# Reading the interface between a minibinder and a Myxococcota RNA polymerase

The target is an RNA polymerase protein from Myxococcota, and the sequence shown may be a single domain of it. Its site is largely helical, with aromatic and aliphatic side chains lying among polar and charged ones, many of them acidic.

Target sequence: MGISEDARSIEHELAALHPASFGWALACSGRDADVAEEVLQDVYFKVLDGRARFDRRSSLKTWLFGVIRMTAREHRRWSVLRVLRGGRADAEPSETIADGGRAPDSEAAARQRAEHIARALSRLAERQREVLHLVFYEDLSIAEAAEVMGVALGTARQHYERGKHALAALILEQGANG

Starting minibinder, 69 residues: MTDKELIISRMAAIEAVKNGEDVTIEELEEMVRQTKEAAKTAAISHRMLMNLQIHRLEGAIRKAKRAQQ

The predicted pose of the binder on its target:
């Protein structure tokens, strides 16, 4: 009774989290949608198969984002090993990122600004980019972001402050060129 | 075949394509058809995963068709 009700609630929350989970997987995967989808497939299967068990020590979102990050890092290691062992690397970029419908003029401008910020974020150090995504896009506290990233709170704060300053500098640089 | 067994089969097929193993376009297309049908009645968690697998298999089909040209 309670187990079935809890499982159904977690299932619905996982589904509701899917757009945010994909966005985070993209952030963890260098914005390669094919890699992000592969990461999410593995994550969802781990949860379905019972290999990743939500222990309720954090919110489901914070826990899930930790699993996504860890899985994405595993995928990067495996991709390097495959190339070094003579495997064929598929370098073709994903074409699915911009599958949204045609936007009105005001939405087109907002989309262009988001793309500018995304490009600037991609130039940051990995942990700076991660903490900024988690706090700004996912509305996590810095403490929750630290948990997702597997770092001490003070370390996450440092990445956050450095990331904010680095991002601002990159946005100013882009505006000077435009 | 249960929804979980179908999902495992599609994970294996996607991995086979990634590793350069022979999977024909016709096999991939049949897998997509079957997975789409299963997704119509699947529980939410299974359907989420099936939809990802459909998208990935469709991408593999497009890549394979381009390689034939």
């Amino acid at each position: 009774m309670g187990i079935s009700e809890d499982a159904r609630s977690i299932e619905h929350e996982l589904a509701a989290l899917h757009p945010a989970s994909f966005g985070w997987a993209l952030a963890c995967s260098g914005r390669d949608a094919d890699v992000a989808e592969e990461v999410l497939q593995d994550v969802y299967f781990k949860v379905l198969d019972g290999r990743a068990r939500f222990d309720r020590r954090s919110s489901l979102k914070t826990w899930l984002f930790g699993v996504i990050r860890m899985t994405a890092r595993e995928h990067r290691r495996w991709s390097v090993l495959r190339v070094l062992r003579g495997g064929r690397a598929d370098a073709e970029p994903s074409e699915t990122i911009a599958d949204g419908g045609r936007a009105p003029d005001s939405e087109a401008a907002a989309r262009q600004r988001a793309e500018h910020i995304a490009r600037a974020l991609s130039r940051l150090a990995e942990r700076q980019r991660e903490v900024l995504h988690l706090v700004f896009y996912e509305d996590l506290s810095i403490a929750e972001a630290a948990e997702v990233m597997g770092v001490a709170l003070g370390t996450a704060r440092q990445h956050y402050e450095r990331g904010k300053h680095a991002l601002a500098a990159l946005i100013l640089e882009q505006g000077a060129n435009g | 075949m249960t929804d979980k067994e179908l999902i495992i089969s599609r994970m294996a097929a996607i991995e086979a394509v990634k590793n350069g193993e022979d999977v024909t376009i016709e096999e991939l297309e049949e897998m997509v058809r079957q997975t789409k049908e299963a997704a119509k009645t699947a529980a939410i968690s299974h359907r989420m995963l099936m939809n990802l697998q459909i998208h990935r298999l469709e991408g593999a089909i497009r890549k394979a068709k381009r390689a034939q040209q």

Every structure and binding outcome here is a computer prediction, with nothing measured experimentally. Each candidate is made from the template, the best design so far, and compared with it. Substitutions are always in the binder, which meets the target through its first and third helices.

## Ile7Phe/Lys18Gln

Does Ile7Phe/Lys18Gln weaken the interaction between binder and target?

Prediction: Yes, it weakens the interaction greatly. In the template's first helix, Ile7 rests against target Phe45, while Lys18 forms a salt bridge with target Glu38 and lies beside target Arg82. Phenylalanine adds bulk and glutamine removes a charge. Either could be responsible, as the candidate cannot be placed reliably on the target. The template stays.

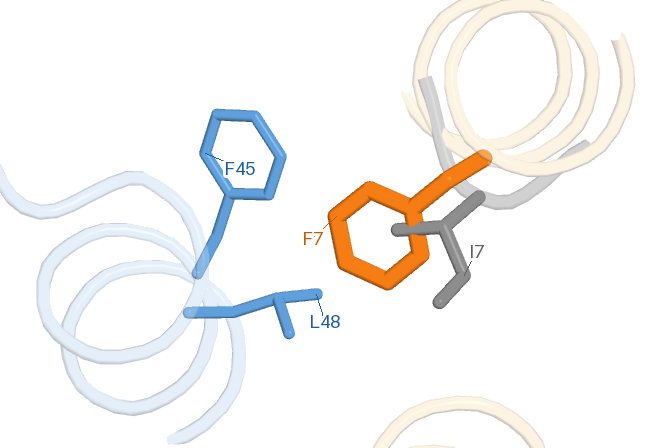
Ile7Phe overlaid on the template's pose near target Phe45 and Leu48, with the old side chain gray, the new one orange and target residues blue. Throughout, dashed lines are the polar contacts of just the one model drawn; the description keeps to bonds found in a majority of the models.

## Ile44Tyr/His55Arg

Is the Ile44Tyr/His55Arg candidate a poorer binder than the template?

Prediction: Yes, a far poorer one. On the binder's third helix, Ile44 touches target His12, and His55 hydrogen-bonds to target Glu37. Both replacements are larger and may fit badly, even though arginine could in principle pair with glutamate. No dependable pose emerges, and neither is kept.

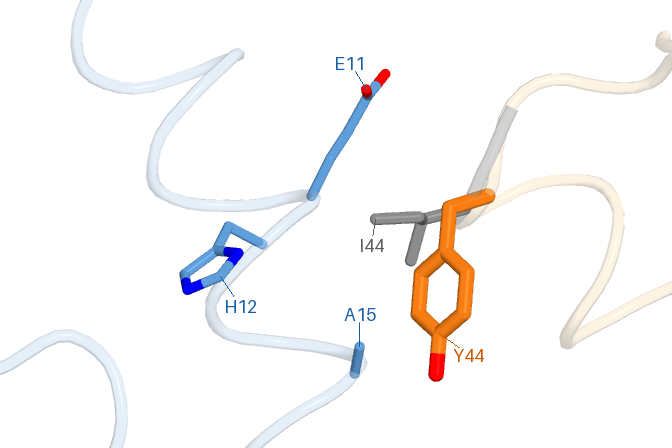
Ile44Tyr beside target Glu11, His12 and Ala15.

## Ile7Asn/Gln53Thr

What does Ile7Asn/Gln53Thr do to affinity for the target?

Prediction: It reduces affinity sharply. Asparagine puts a polar amide where binder Ile7 meets the ring of target Phe45. In the third helix, threonine may be too short to reproduce the hydrogen bond from Gln53 to target Gln41. The candidate's placement is uncertain, so both explanations are inferences, and the pair is dropped.

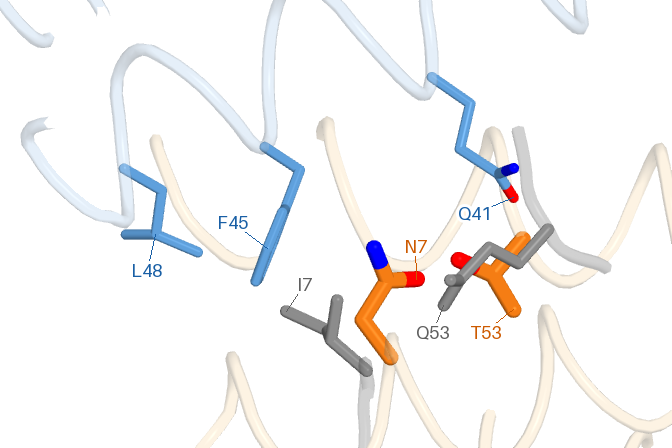
Ile7Asn/Gln53Thr overlaid on the template's pose, with target Gln41, Phe45 and Leu48.

## Lys18His

Does Lys18His hurt binding?

Prediction: Yes, it hurts binding. Binder Lys18 reaches target Glu38 with a long, positively charged side chain. Histidine is shorter and mostly neutral, so it probably gives up that salt bridge, a cost that seems to outweigh any relief from repulsion by target Arg82. Its actual contacts are unresolved, and lysine stays.

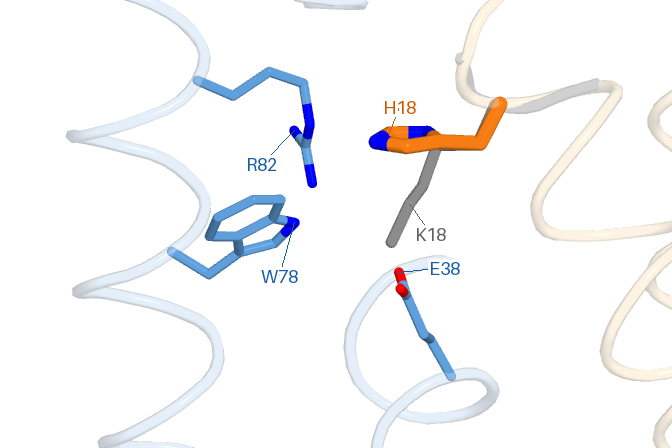
Lys18His overlaid on the template's pose near target Glu38, Trp78 and Arg82.

## Leu52Arg

What happens to binding in the Leu52Arg candidate?

Prediction: It likely falls steeply. Leu52, in the binder's third helix, nestles against target Glu37, Leu40 and Tyr44. With arginine there is no convincing bound arrangement. A long, charged side chain presumably suits the leucine and tyrosine surfaces poorly, despite the nearby glutamate. Leu52 is retained.

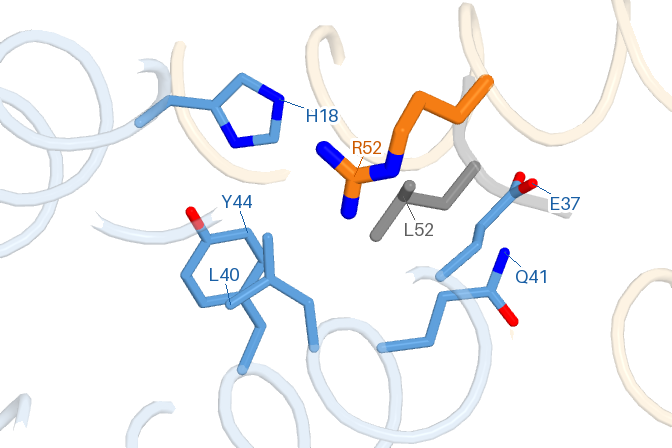
Leu52Arg among target His18, Glu37, Leu40, Gln41 and Tyr44.

## Arg66Lys

Does Arg66Lys weaken or strengthen the binder's grip?

Prediction: Neither, the grip is essentially unchanged. Position 66 lies near the end of the third helix, where neither side chain makes lasting contact with the target, and the charge is conserved. Elsewhere, binder His55 loses its packing against target Glu37, and binder Arg56 its salt bridge with target Glu38, at no apparent cost. The template is unchanged.

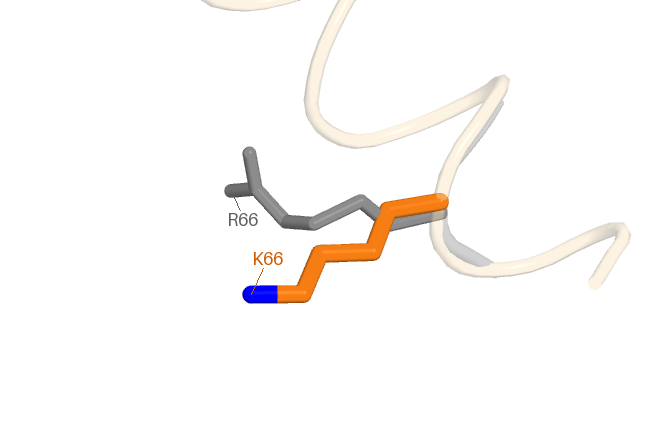
Arg66Lys with the template overlaid on the candidate's pose and no target residue near enough to draw.

## Ile44Tyr/Leu49Thr

Does Ile44Tyr/Leu49Thr weaken the interaction?

Prediction: Yes, severely. Binder Leu49, in the third helix, lies against target Gln41, Tyr44 and Phe45, and a smaller, more polar threonine would probably cover them less well. Tyrosine again replaces the isoleucine beside target His12, so the blame cannot be divided. The candidate has no trustworthy pose and is set aside.

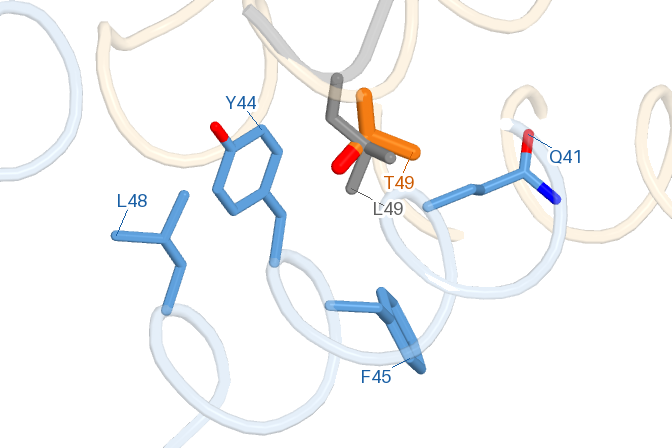
Leu49Thr facing target Gln41, Tyr44, Phe45 and Leu48.

## His46Asn

Is the His46Asn candidate a poorer binder than the template?

Prediction: Yes, much poorer. His46, in the binder's third helix, only grazes target Leu48, yet with asparagine the complex is no longer well defined. That faint contact does not explain so large a loss. Asparagine is not adopted.

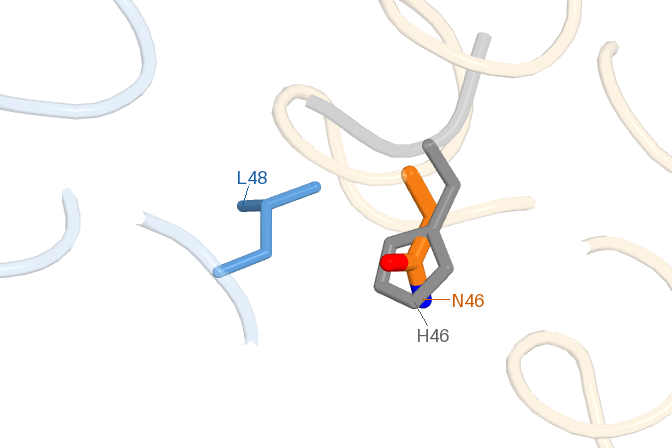
His46Asn next to target Leu48.

## Ser45Arg/Leu52Asn

What does Ser45Arg/Leu52Asn do to affinity?

Prediction: It reduces affinity greatly. Ser45, in the binder's third helix, hydrogen-bonds to target Glu11, and Leu52 covers target Leu40 and Tyr44. Arginine may be hard to accommodate, while asparagine offers little nonpolar surface. The new contacts are unknown and the two effects cannot be separated. Both substitutions are discarded.

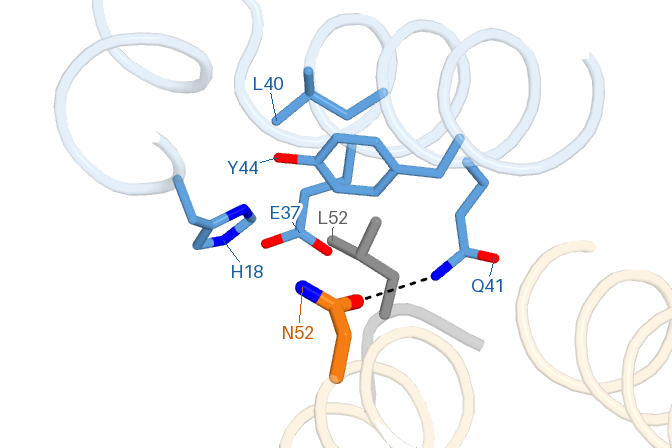
Leu52Asn surrounded by target His18, Glu37, Leu40, Gln41 and Tyr44.

## Ala13Leu/His55Ile

Does Ala13Leu/His55Ile hurt binding?

Prediction: Yes, it hurts badly. Ala13, in the binder's first helix, has no persistent target contact, though a bulkier leucine might disturb the binder's own fold. Isoleucine cannot make the hydrogen bond that binder His55 offers target Glu37. Without a reliable pose the cause remains open, and the template stands.

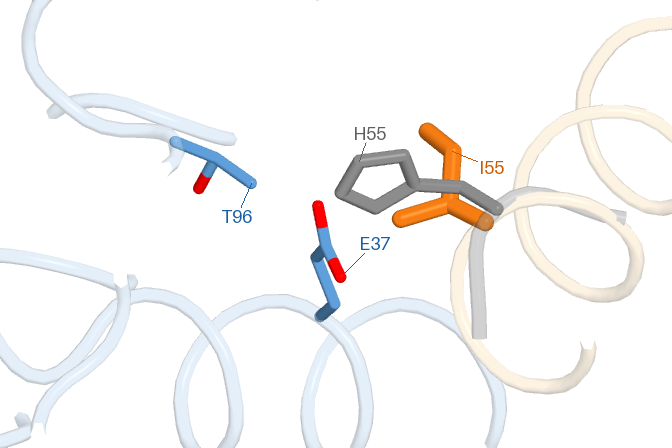
His55Ile overlaid on the template's pose near target Glu37 and Thr96.

## His46Glu/Leu49Ile

What happens to binding in the His46Glu/Leu49Ile candidate?

Prediction: It likely rises substantially. Binder Glu46 settles against target Leu48, which histidine only brushed. Binder Ile49 keeps leucine's contacts with target Tyr44 and Phe45 but exchanges Gln41 for Leu48. Elsewhere, binder Ile44 gains contact with target Glu11, and binder Arg56 stops leaning on target Glu37.

Fuller coverage of target Leu48 is a plausible reason for the gain, although neither substitution can be credited alone. This candidate becomes the template.

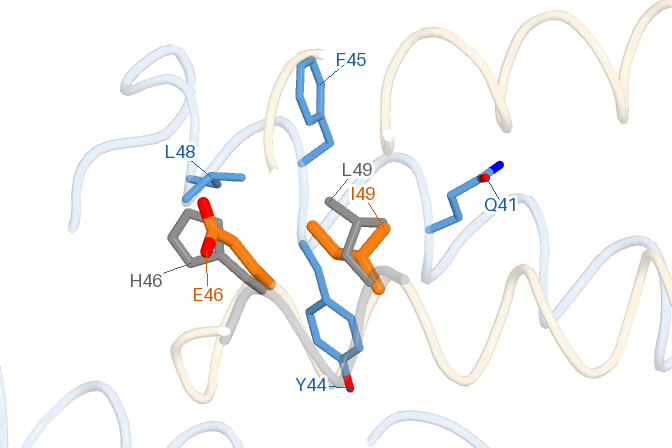
His46Glu/Leu49Ile with target Gln41, Tyr44, Phe45 and Leu48.

## Ser45Leu

Does Ser45Leu weaken or strengthen the grip on the target?

Prediction: It strengthens the grip. Binder Ser45 engages only target Glu11. Leucine retains a hydrogen bond to that residue through the backbone and extends its side chain to target Tyr44, Val47 and Leu48. Burying more of this hydrophobic patch probably outweighs a new close approach between two negative charges, binder Glu46 and target Glu11. Leu45 joins the template.

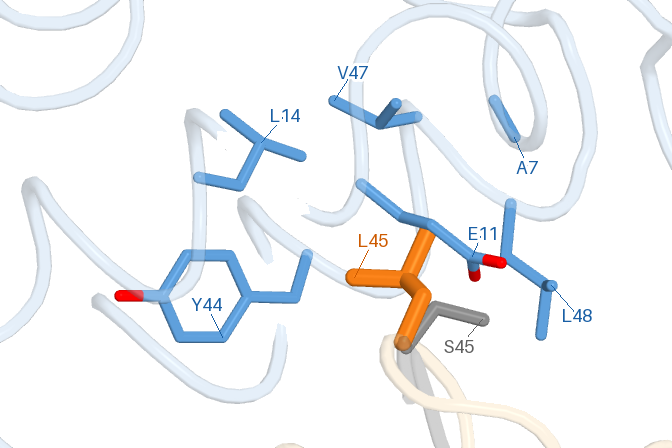
Ser45Leu among target Ala7, Glu11, Leu14, Tyr44, Val47 and Leu48.

## Leu45Lys

Does Leu45Lys weaken the interaction?

Prediction: Yes, by a wide margin. Lysine forms a salt bridge with target Glu11 but gives up the backbone hydrogen bond and the contacts with target Tyr44, Val47 and Leu48. Packing also lapses between binder Lys4 and target Asp49, and between binder Gln53 and target Gln41. The new charge pair appears to be poor compensation, even with binder Glu46 no longer close to target Glu11. Leucine stays.

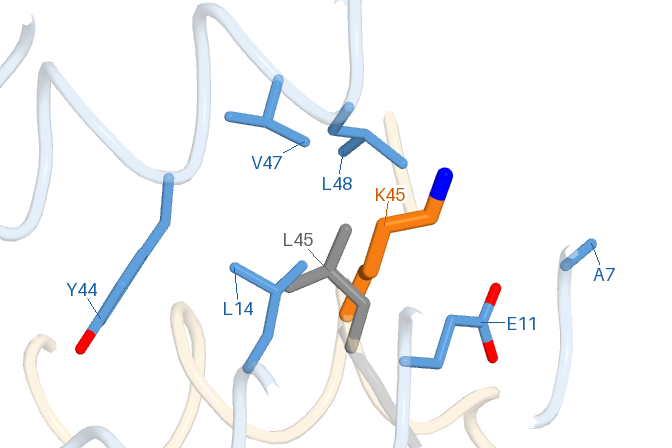
Leu45Lys among target Ala7, Glu11, Leu14, Tyr44, Val47 and Leu48.

## Arg10Gly/His55Ile

Is the Arg10Gly/His55Ile candidate a poorer binder than the template?

Prediction: No, a roughly equivalent one. Position 10, in the first helix, has no consistent target contact before or after. Binder Ile55 still touches target Glu37, without histidine's hydrogen bond. Other contacts shift both ways: binder Ile49 gains packing and a backbone hydrogen bond with target Gln41, for example, while binder Leu45 loses its backbone bond to target Glu11.

The His55 hydrogen bond thus looks dispensable here. That casts suspicion on Ala13Leu in the earlier pairing, though the templates differ. Neither substitution is carried forward.

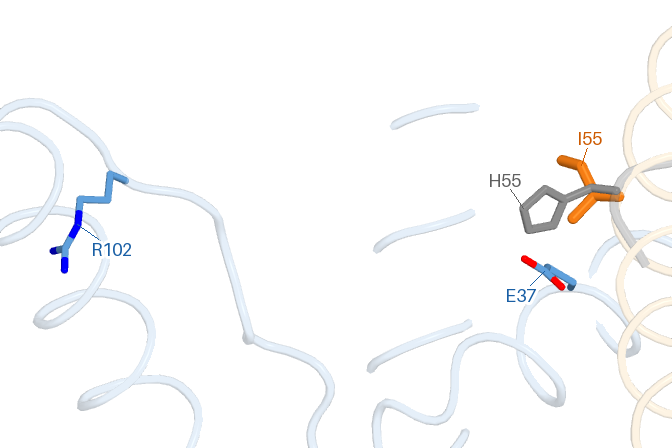
His55Ile near target Glu37 and Arg102.

## Glu46Val/Leu52Lys

What does Glu46Val/Leu52Lys do to affinity?

Prediction: It reduces affinity sharply. Valine still touches target Leu48 but cannot form the salt bridge that the template's Glu46 makes with target Arg8. Binder Lys52 pairs with target Glu37 and stays against Gln41, yet loses leucine's hold on target Leu40 and Tyr44. Binder Lys4, Met11 and Met48 also lose packing against target Asp49, Gln41 and Leu14, respectively. Lost hydrophobic contact at position 52 would agree with Leu52Arg, but valine may contribute too. The template stays.

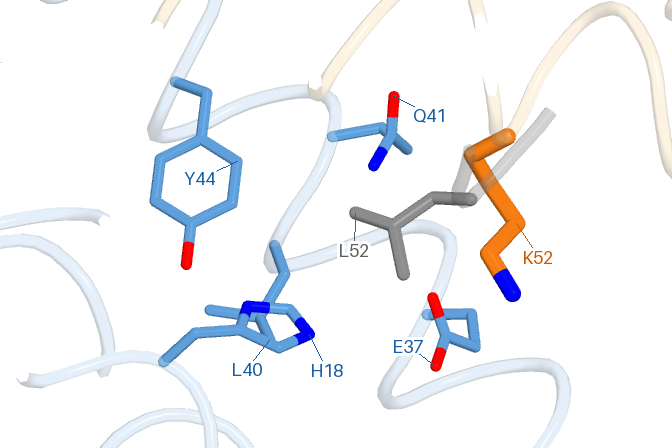
Leu52Lys among target His18, Glu37, Leu40, Gln41 and Tyr44.

## The resulting design

The best design overall carries Ser45Leu/His46Glu/Leu49Ile. It is predicted to bind far better than the starting design, with a confidently modelled interface.

Final sequence: MTDKELIISRMAAIEAVKNGEDVTIEELEEMVRQTKEAAKTAAILERMIMNLQIHRLEGAIRKAKRAQQ

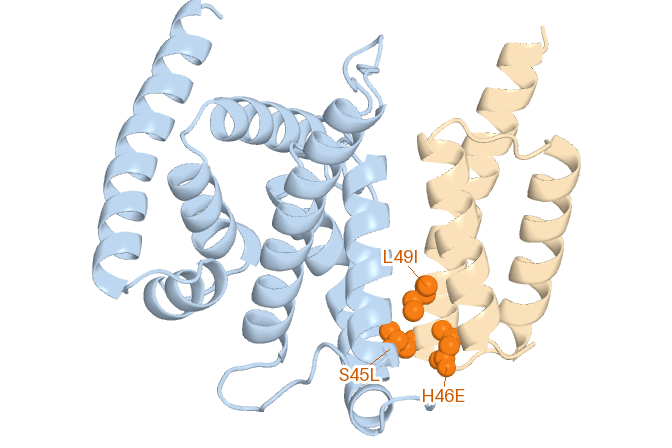
The whole final complex, with the target pale blue, the binder pale orange and the Ser45Leu/His46Glu/Leu49Ile side chains as orange spheres.

## What this target wants from a binder

The predictions favor a hydrophobic face on the binder's third helix. Leu45 covers target Tyr44, Val47 and Leu48; Ile49 covers target Tyr44, Phe45 and Leu48; and Leu52 reaches target Leu40 and Tyr44. Binder Ile44 and Met48 extend this face, while Ile7, Ile8 and Met11 of the first helix gather around target Phe45.

Around that core, the favored design places complementary polar groups. Binder Lys4 pairs with target Asp49, binder Lys18 and Arg56 with target Glu38, binder Glu46 with target Arg8, and binder Gln53 with target Gln41. Glu46 and Ile49 are supported as a pair, and binder positions 10, 55 and 66 show some tolerance.

The predictions disfavor histidine at binder position 18, asparagine at 46, and charged side chains in place of leucine at 45 or 52. At those two leucines, a salt bridge to a neighboring target glutamate is not expected to repay the hydrophobic contact it costs.